Client: The target is an oxidoreductase from Actinomycetes.

Target sequence: MKTFVISGGNDGIGRGLALARLERGDRVVVLGRSVDKGQRFLEEAGERGAQECAHFIAADLSLVSENRRVVDELKEAFPALDALVLCARFFRSDRYETAEGYEGTFALEYLSRYLLSHGLTETLEKSGAPVIVNVSGPGIHKPAIRWDDLHFRSGYSGIEAQRHAGTANDLLGVAYAARHGSGRTRYVLVNPGTVATSFAGQYDPVTKSQVAAIRRMGKPVEQAVAPIAEVVDAPPAEPLSAFVEGRRIAVDDPELFDEDAATRLDKVTEQLLAR

Starting binder sequence: MRRYSPEVRRKIRYLLDLVKAAYEFLKEKGEHELAKQFYNMYQLLYDLFYTFDEYYGEHIDEFIEEYLELLKEYLPDYEEEFFEYFYRRYRRRR

Predicted complex (target, then binder):
């Protein structure tokens, strides 16, 4: 029996993976904000006879304090973790600042993943073949880090904020592998492509219409889950790898996976979070 | 483009040109916020067809239909003026 932690596991790709693991007799801890979706996940696990292996932790992962609480709870409850799968996302057409002063997309889609990745490393290292799967956007065009305005206080665009968080997640993988690559935990960036999910978010009407068209033509969730399941079952040997729809891509391009930028972002992130 | 049949490639080019033309048309009309939304979508569609697998090209007719409906909804002087603008630019491509 393996133990999985899945952020955003009560919806979309994360939920699909969670249910697939429960069917194999694994333990799954789903992290999500929606209590209703979390309860439906637990009910479905019960219908499959897996209620003792299914766990839900309600958390607003856009809040640093909530991520820290979740890390503490997981370390207390589980002596080891075999996989951490990072799927939580929420599109915002309008700039949103959390109660802790962070821009919402940066907080949810980067800071949360940073906190969970590093905070759970000790527990992951107790597994025989631990893996972190960061479901993000390797392989697509993305902007450089906005060093002077990480929080988009000027010029906010929801698409640019998500692509910016995507760059931050590529660099998170680089910095994680540099810091922890001598250990057993493998860090894997996965771009699943366009998937027919709810596309959770706050949308202006034009963006909603355009995203709805893409969503209708997205691949079934099952097809997006399969490459992630393969990575979890057989983690790559390299400390860092990246996949686009199951196809491995190079992570040694210094323009895309810039080690200096990764070191800089890692330091800036530590400074932001020291408060 | 070489990853698709000639017919599918032509349709993908038509859609990308259509969305880019909408951006340019709206910018000329002073609808800068709306124009930016179409430009961002142009970038997303480009990645969709050329960064990911060939699956999405199989739905090109559906994409074209959806974006023609979007144009009817969001263009201020809508179809006739925009399509005259689009066909003028489209014909000048070759």
């Amino acid at each position: 029996m393996k133990t999985f932690v899945i952020s955003g596991g009560n919806d979309g790709i994360g939920r699909g993976l969670a249910l697939a693991r429960l069917e194999r007799g694994d333990r799954v801890v789903v992290l999500g904000r929606s209590v209703d979706k979390g309860q439906r996940f637990l009910e479905e696990a019960g219908e499959r006879g897996a209620q003792e292996c299914a766990h839900f932790i309600a958390a607003d992962l856009s809040l640093v304090s909530e991520n820290r609480r979740v890390v503490d709870e997981l370390k207390e409850a589980f002596p080891a973790l075999d996989a951490l799968v990072l799927c939580a996302r929420f599109f915002r057409s309008d700039r949103y600042e959390t109660a802790e002063g962070y821009e919402g997309t940066f907080a949810l889609e980067y800071l949360s993943r940073y906190l969970l990745s590093h905070g759970l490393t000790e527990t992951l290292e107790k597994s025989g073949a631990p893996v972190i799967v960061n479901v993000s956007g390797p392989g697509i065009h993305k902007p450089a880090i906005r060093w002077d305005d990480l929080h988009f206080r000027s010029g906010y665009s929801g698409i640019e904020a998500q692509r910016h968080a995507g760059t931050a997640n590529d660099l998170l993988g680089v910095a994680y592998a540099a810091r922890h690559g001598s250990g057993r935990t493998r860090y894997v960036l996965v771009n699943p492509g366009t998937v027919a999910t709810s596309f959770a978010g706050q949308y202006d009407p034009v963006t909603k219409s355009q995203v709805a068209a893409i969503r209708r033509m997205g691949k079934p969730v099952e097809q997006a889950v399969a490459p992630i399941a393969e990575v979890v079952d057989a983690p790559p040997a390299e400390p860092l790898s990246a996949f686009v729809e199951g196809r491995r891509i190079a992570v040694d391009d210094p323009e895309l996976f810039d080690e200096d930028a990764a070191t800089r972002l890692d330091k800036v992130t530590e400074q932001l979070l020291a408060r | 483009m070489r990853r698709y049949s000639p017919e599918v490639r032509r349709k993908i080019r038509y859609l990308l040109d259509l969305v880019k033309a909408a951006y340019e048309f709206l910018k000329e009309k002073g609808e800068h916020e709306l124009a930016k939304q179409f430009y961002n979508m142009y970038q997303l569609l480009y990645d969709l067809f050329y960064t990911f697998d060939e699956y999405y090209g199989e739905h090109i007719d559906e994409f074209i239909e959806e974006y023609l409906e979007l144009l009817k909804e969001y263009l201020p002087d809508y179809e006739e003026e925009f399509f005259e603008y689009f066909y003028r630019r489209y014909r000048r491509r070759r």

All structures and binding outcomes here are computed predictions, not measurements.

What do the binder edits aspartate 47 to glutamate and tyrosine 55 to aspartate do to binding?

Consultant: Predicted binding becomes stronger. Glu47 keeps the salt bridge to the target's Arg163 and, being longer, also reaches Ile159, though it nears the like-charged Glu160. Asp55 gives up the tyrosine's contact with target Lys219. The binder also shifts and forms new hydrogen bonds, so neither edit alone gets the credit. Both enter the parent sequence, the best so far.

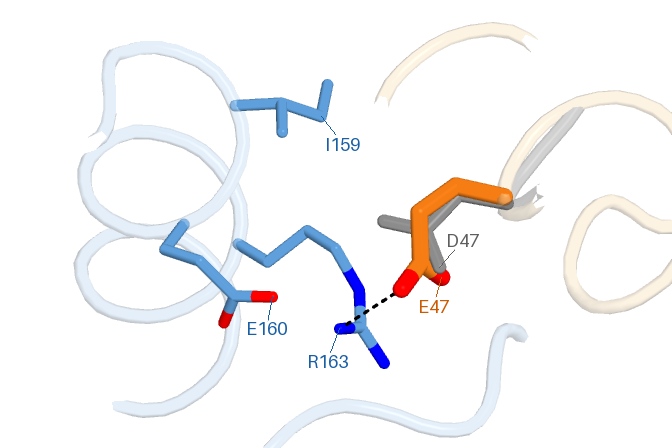
Aspartate 47 to glutamate near target Ile159, Glu160 and Arg163, with the old binder overlaid on the new pose, the old side chain gray, the new orange and target residues blue. The close-ups each come from a single predicted structure, whose polar contacts are dashed; only those that persist from model to model count as bonds in the text.

Client: How does histidine 59 to lysine with phenylalanine 63 to tyrosine stack up against the parent sequence?

Consultant: Far behind it in predicted binding. Phe63 lies against the target's Ala213, Ile214 and Met217, while Tyr63 keeps only Met217. Lys59 hydrogen-bonds to the Met217 backbone, where histidine rested against that residue. A hydroxyl may suit this greasy patch poorly, though either edit could be responsible.

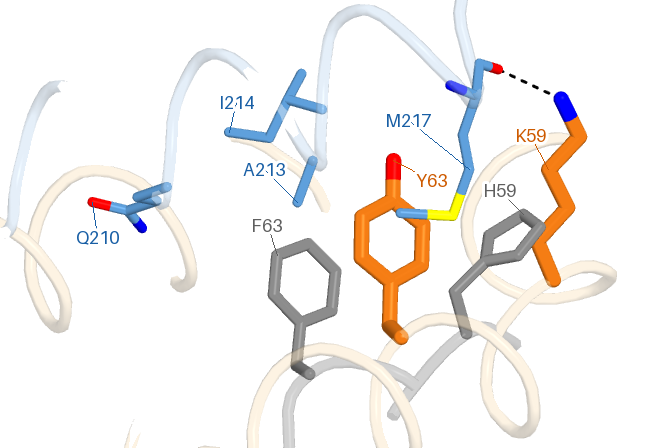
Histidine 59 to lysine and phenylalanine 63 to tyrosine, near target Ala213, Ile214 and Met217.

Client: Is the target bound less tightly after glutamine 43 to tyrosine and leucine 44 to phenylalanine?

Consultant: Yes, less tightly, the model predicts. Tyr43 loses the glutamine's hydrogen bond to target Ser157 and only grazes its neighbours. Phe44 keeps the leucine's contact with target Ile159 and adds Ile214, so the lost hydrogen bond is the more visible suspect.

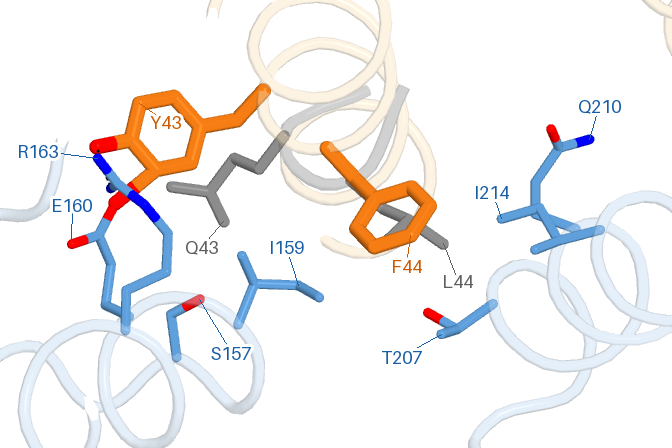
Glutamine 43 to tyrosine and leucine 44 to phenylalanine, near target Ser157, Ile159 and Ile214.

Client: Up, down or flat: binding after leucine 34 to valine and glutamate 66 to isoleucine?

Consultant: Sharply down in the prediction, with no reliable placement of the binder. Leu34 only brushes target Val206, but Glu66 forms a salt bridge with target Arg216, which isoleucine cannot. That loss may matter, as may putting two beta-branched residues into helices.

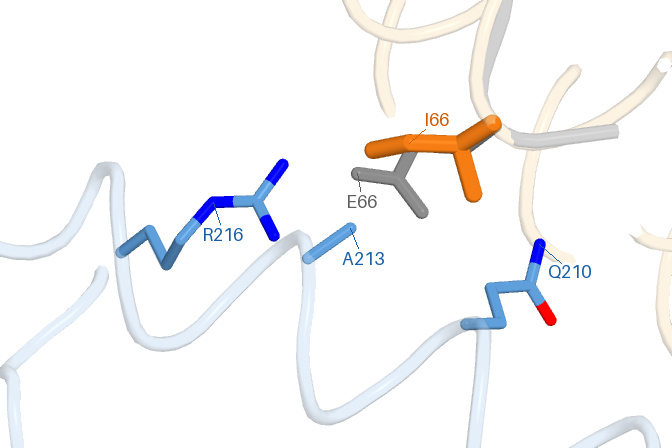
Glutamate 66 to isoleucine, near target Gln210, Ala213 and Arg216.

Client: If threonine 51 to tyrosine and tyrosine 74 to valine are the only differences from the parent sequence, does binding stay the same?

Consultant: Yes, predicted binding stays about the same. Tyr51 rests against target His141, which threonine hardly reaches, while Val74 loses the tyrosine's hold on target Val206. A gain and a loss may cancel. The parent sequence stays.

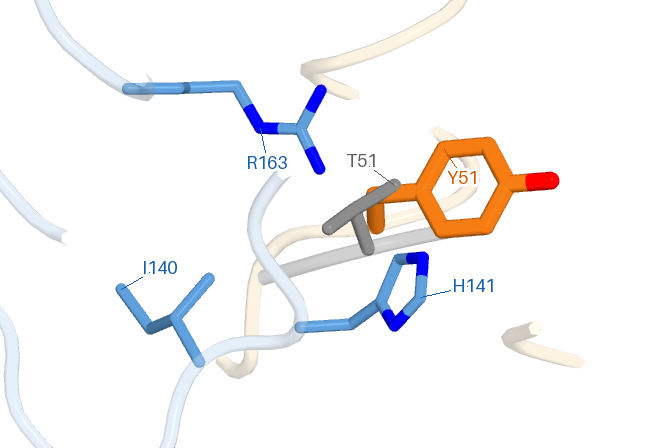
Threonine 51 to tyrosine, near target Ile140, His141 and Arg163.

Client: Do phenylalanine 38 to methionine and tyrosine 67 to threonine help or hurt?

Consultant: They hurt predicted binding. Met38 meets target Val206 as phenylalanine does, and position 67 skims target Gln210 either way. The contacts do not explain the decline.

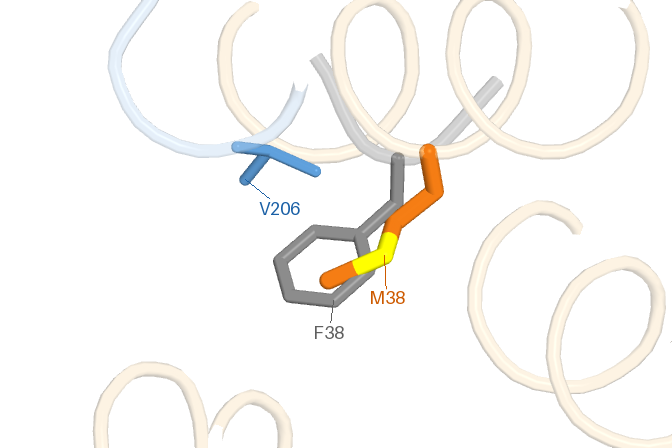
Phenylalanine 38 to methionine, beside target Val206.

Client: What follows from phenylalanine 63 to glycine and glutamate 66 to tyrosine?

Consultant: Predicted binding becomes much weaker, and the model cannot settle on a complex. Glycine removes the ring covering the target's Ala213, Ile214 and Met217 and tends to loosen helices, while tyrosine removes the charge paired with Arg216. Either could be enough.

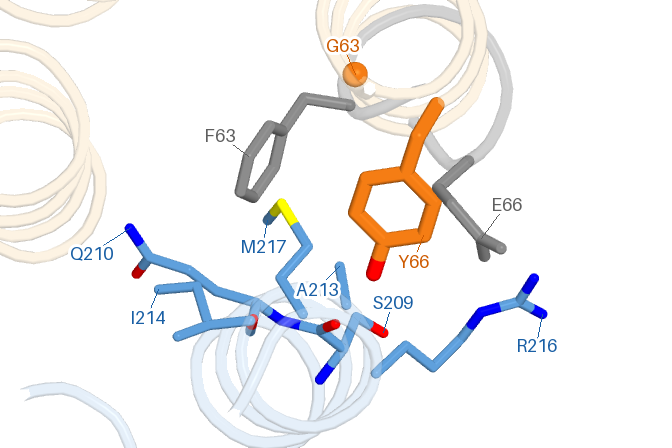
Phenylalanine 63 to glycine and glutamate 66 to tyrosine, near target Ala213, Ile214, Arg216 and Met217.

Client: Where does glutamine 37 to phenylalanine with glutamate 54 to lysine stand against the parent sequence?

Consultant: Far behind, with no trustworthy binding mode predicted. Gln37 sits against the target's Asp204 and Val206 and hydrogen-bonds to the Val206 backbone, which a phenyl ring cannot do. Glu54, in a binder loop, hydrogen-bonds to target Thr194, and lysine reverses its charge. Both polar attachments are probably disturbed.

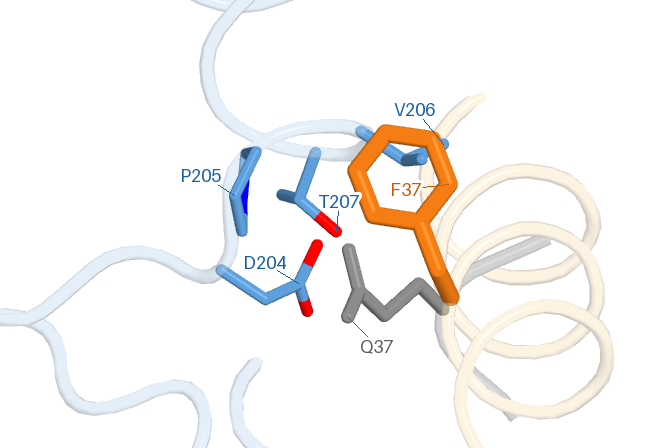
Glutamine 37 to phenylalanine, overlaid on the earlier pose, near target Asp204 and Val206.

Client: Do threonine 51 to valine and glutamate 54 to histidine loosen the grip on the target?

Consultant: No, the predicted grip is about equal. Val51, like threonine, scarcely reaches target Ile140. His54 loses the hydrogen bonds to target Thr194 but also removes a negative charge near Glu245, and binder Tyr56 gains a hydrogen bond to the target's Ile214 backbone. Glu54 thus seems replaceable, though the parent sequence keeps it.

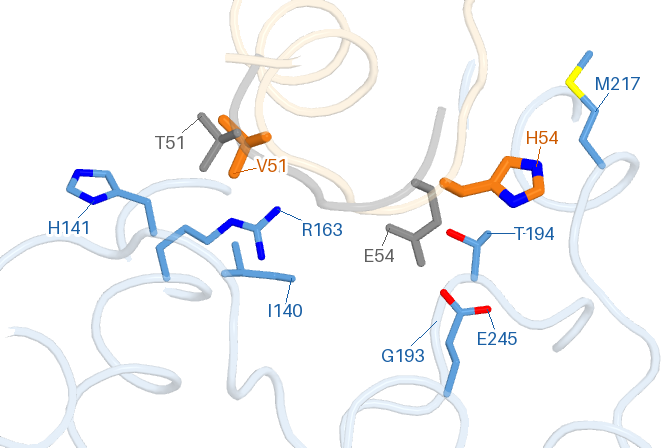
Threonine 51 to valine and glutamate 54 to histidine, near target Ile140, Thr194 and Glu245.

Client: Is binding up, down or flat with leucine 45 to tyrosine and tyrosine 67 to threonine?

Consultant: Up, as modelled. Tyr45 keeps the leucine's contact with target Gln210 and adds a hydrogen bond, a good match for a polar amide. Binder Gln43 and Leu44 also gain contacts. Thr67 remains marginal and appeared in a weaker design earlier, so Tyr45 is the likelier contributor, though it is not isolated. Both join the parent sequence.

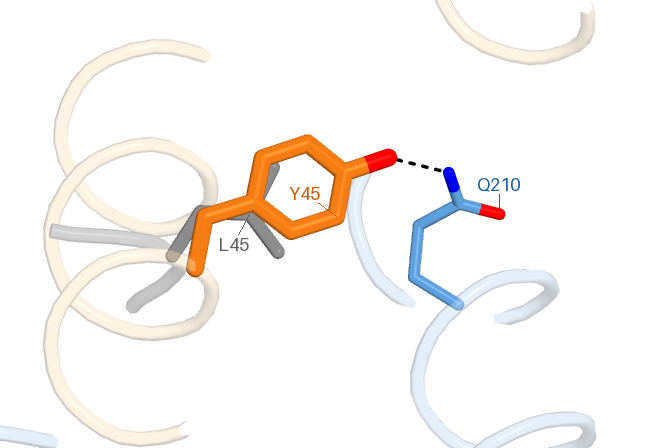
Leucine 45 to tyrosine, beside target Gln210.

Client: With only threonine 51 to tyrosine and threonine 67 to phenylalanine changed, does binding stay the same?

Consultant: No, it is predicted to increase. Tyr51 keeps the threonine's contact with target Ile140 and extends to His141, to which binder Glu47 now hydrogen-bonds. Phe67 has no persistent contact with the target, but might steady its own helix. Since Tyr51 earlier gave a level result alongside Val74, its value may depend on context. Both edits are carried forward.

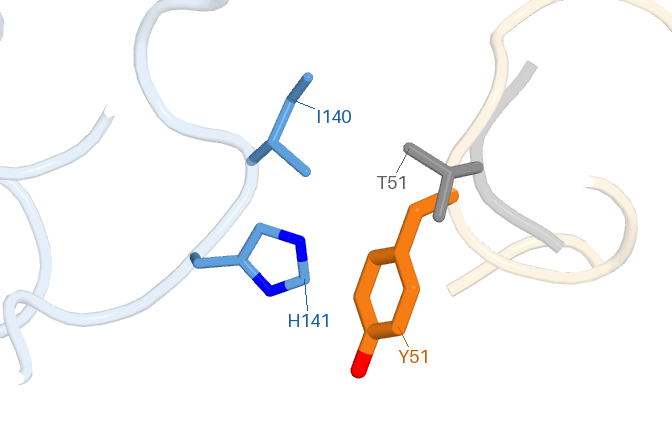
Threonine 51 to tyrosine, beside target Ile140 and His141.

Client: Do glutamate 47 to alanine and leucine 48 to glutamate help or hurt?

Consultant: Neither, in the prediction. Ala47 loses the salt bridge to target Arg163 and the hydrogen bond to His141. Glu48 keeps the leucine's contact with target Ile214 and adds a hydrogen bond to Gln210, while binder Tyr51 reaches Arg163. These gains may offset the losses. The parent sequence is unchanged.

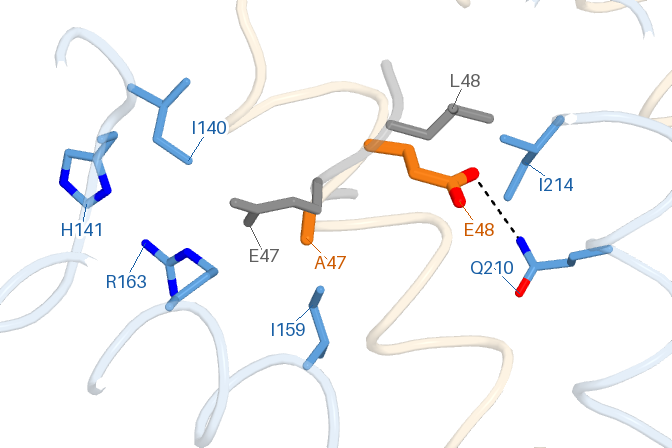
Glutamate 47 to alanine and leucine 48 to glutamate, near target His141, Arg163, Gln210 and Ile214.

Client: What consequence do leucine 44 to aspartate and phenylalanine 63 to tyrosine have?

Consultant: Predicted binding becomes far weaker, with no dependable arrangement of the complex. Leu44 bridges the target's Ile159 and Ile214, where burying a charge is probably costly. Tyr63 again adds a hydroxyl by target Ile214 and Met217, and its earlier design also fared badly, so the blame may be shared.

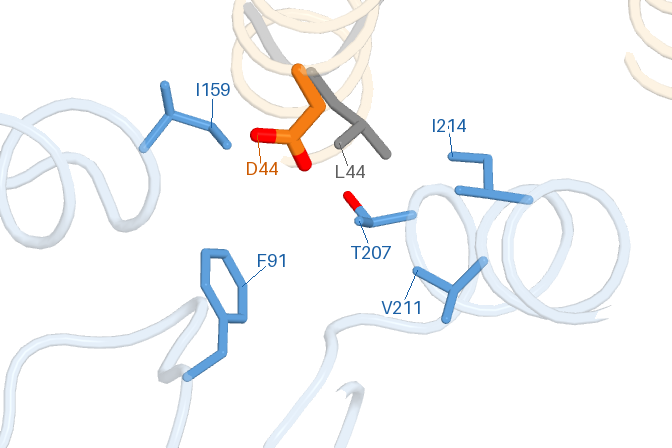
Leucine 44 to aspartate, overlaid on the earlier pose, near target Ile159 and Ile214.

Client: How does glutamine 37 to phenylalanine with tyrosine 74 to glutamine compare with the parent sequence?

Consultant: It is predicted to fall far behind, with the binder's position left uncertain. Gln37 and Tyr74 both touch target Val206. Valine at 74 was tolerated, whereas both Phe37 designs collapse, which suggests, without proving it, that Gln37 and its hydrogen bond matter more.

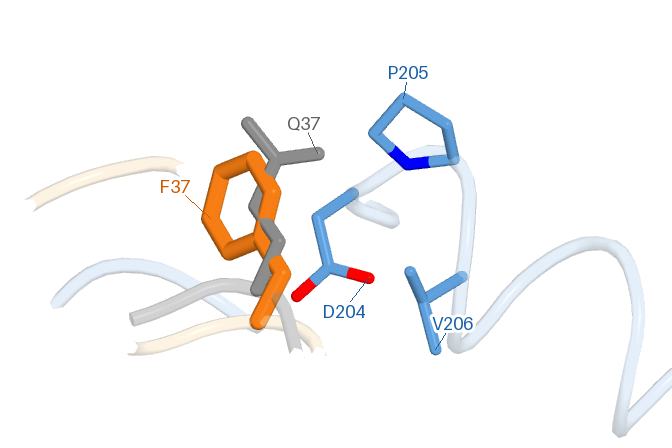
Glutamine 37 to phenylalanine, near target Asp204, Pro205 and Val206.

Client: Is the target held less tightly after glutamine 43 to glycine and glutamate 47 to tyrosine?

Consultant: Yes, much less tightly in the model. Gly43 loses the hydrogen bonds to target Ser157 and Glu160 and may weaken the helix. Tyr47 leans on the target's Ile140, Ile159 and Arg163 but gives up the salt bridge and the His141 hydrogen bond. Binder Glu54 also lets go of target Thr194. Since Ala47 was tolerated alongside Glu48, the glycine or the tyrosine's bulk may matter more than the lost charge.

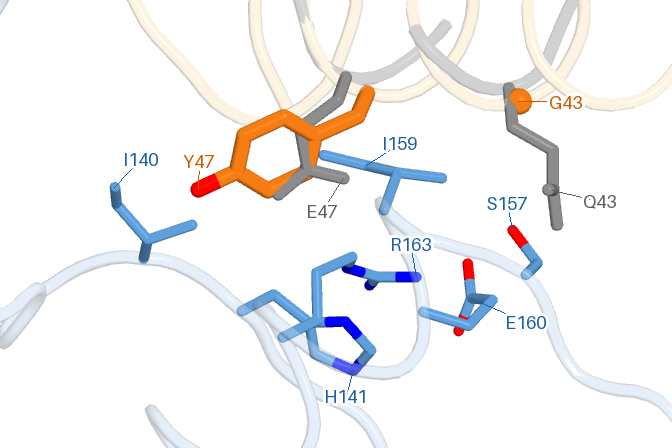
Glutamine 43 to glycine and glutamate 47 to tyrosine, near target His141, Ser157, Glu160 and Arg163.

Client: Which design is best overall?

Consultant: The one carrying Tyr45, Glu47, Tyr51, Asp55 and Phe67. It is predicted to bind far better than the start, with a confidently modelled interface.

Final sequence: MRRYSPEVRRKIRYLLDLVKAAYEFLKEKGEHELAKQFYNMYQLYYELFYYFDEDYGEHIDEFIEEFLELLKEYLPDYEEEFFEYFYRRYRRRR

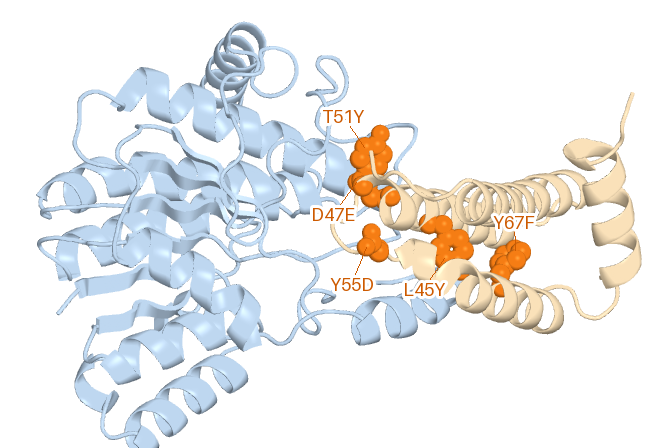
The final complex, with the target pale blue, the binder pale orange and side chains that differ from the start as orange spheres.

Client: What does this target want from a binder?

Consultant: The predictions favor a hydrophobic centre with well-placed polar partners around it, though paired edits make each assignment an inference. Binder Leu44 and Phe63 cover the target's Ile159, Ile214 and Met217, while Phe38 meets Val206. Around them, the favored residues are Gln37 for the target's Val206 backbone, Gln43 for Ser157 and Glu160, Tyr45 for Gln210, Tyr51 for Ile140 and His141, and Glu66 for Arg216. Glu47 suits target Arg163, but binder positions 47, 48, 54 and 74 each accept some substitution when paired with another edit.

The predictions argue against a charge at binder position 44, tyrosine at 63, glycine at 43 or 63, aromatic rings in place of Gln37 or Gln43, and removing the acid at 66.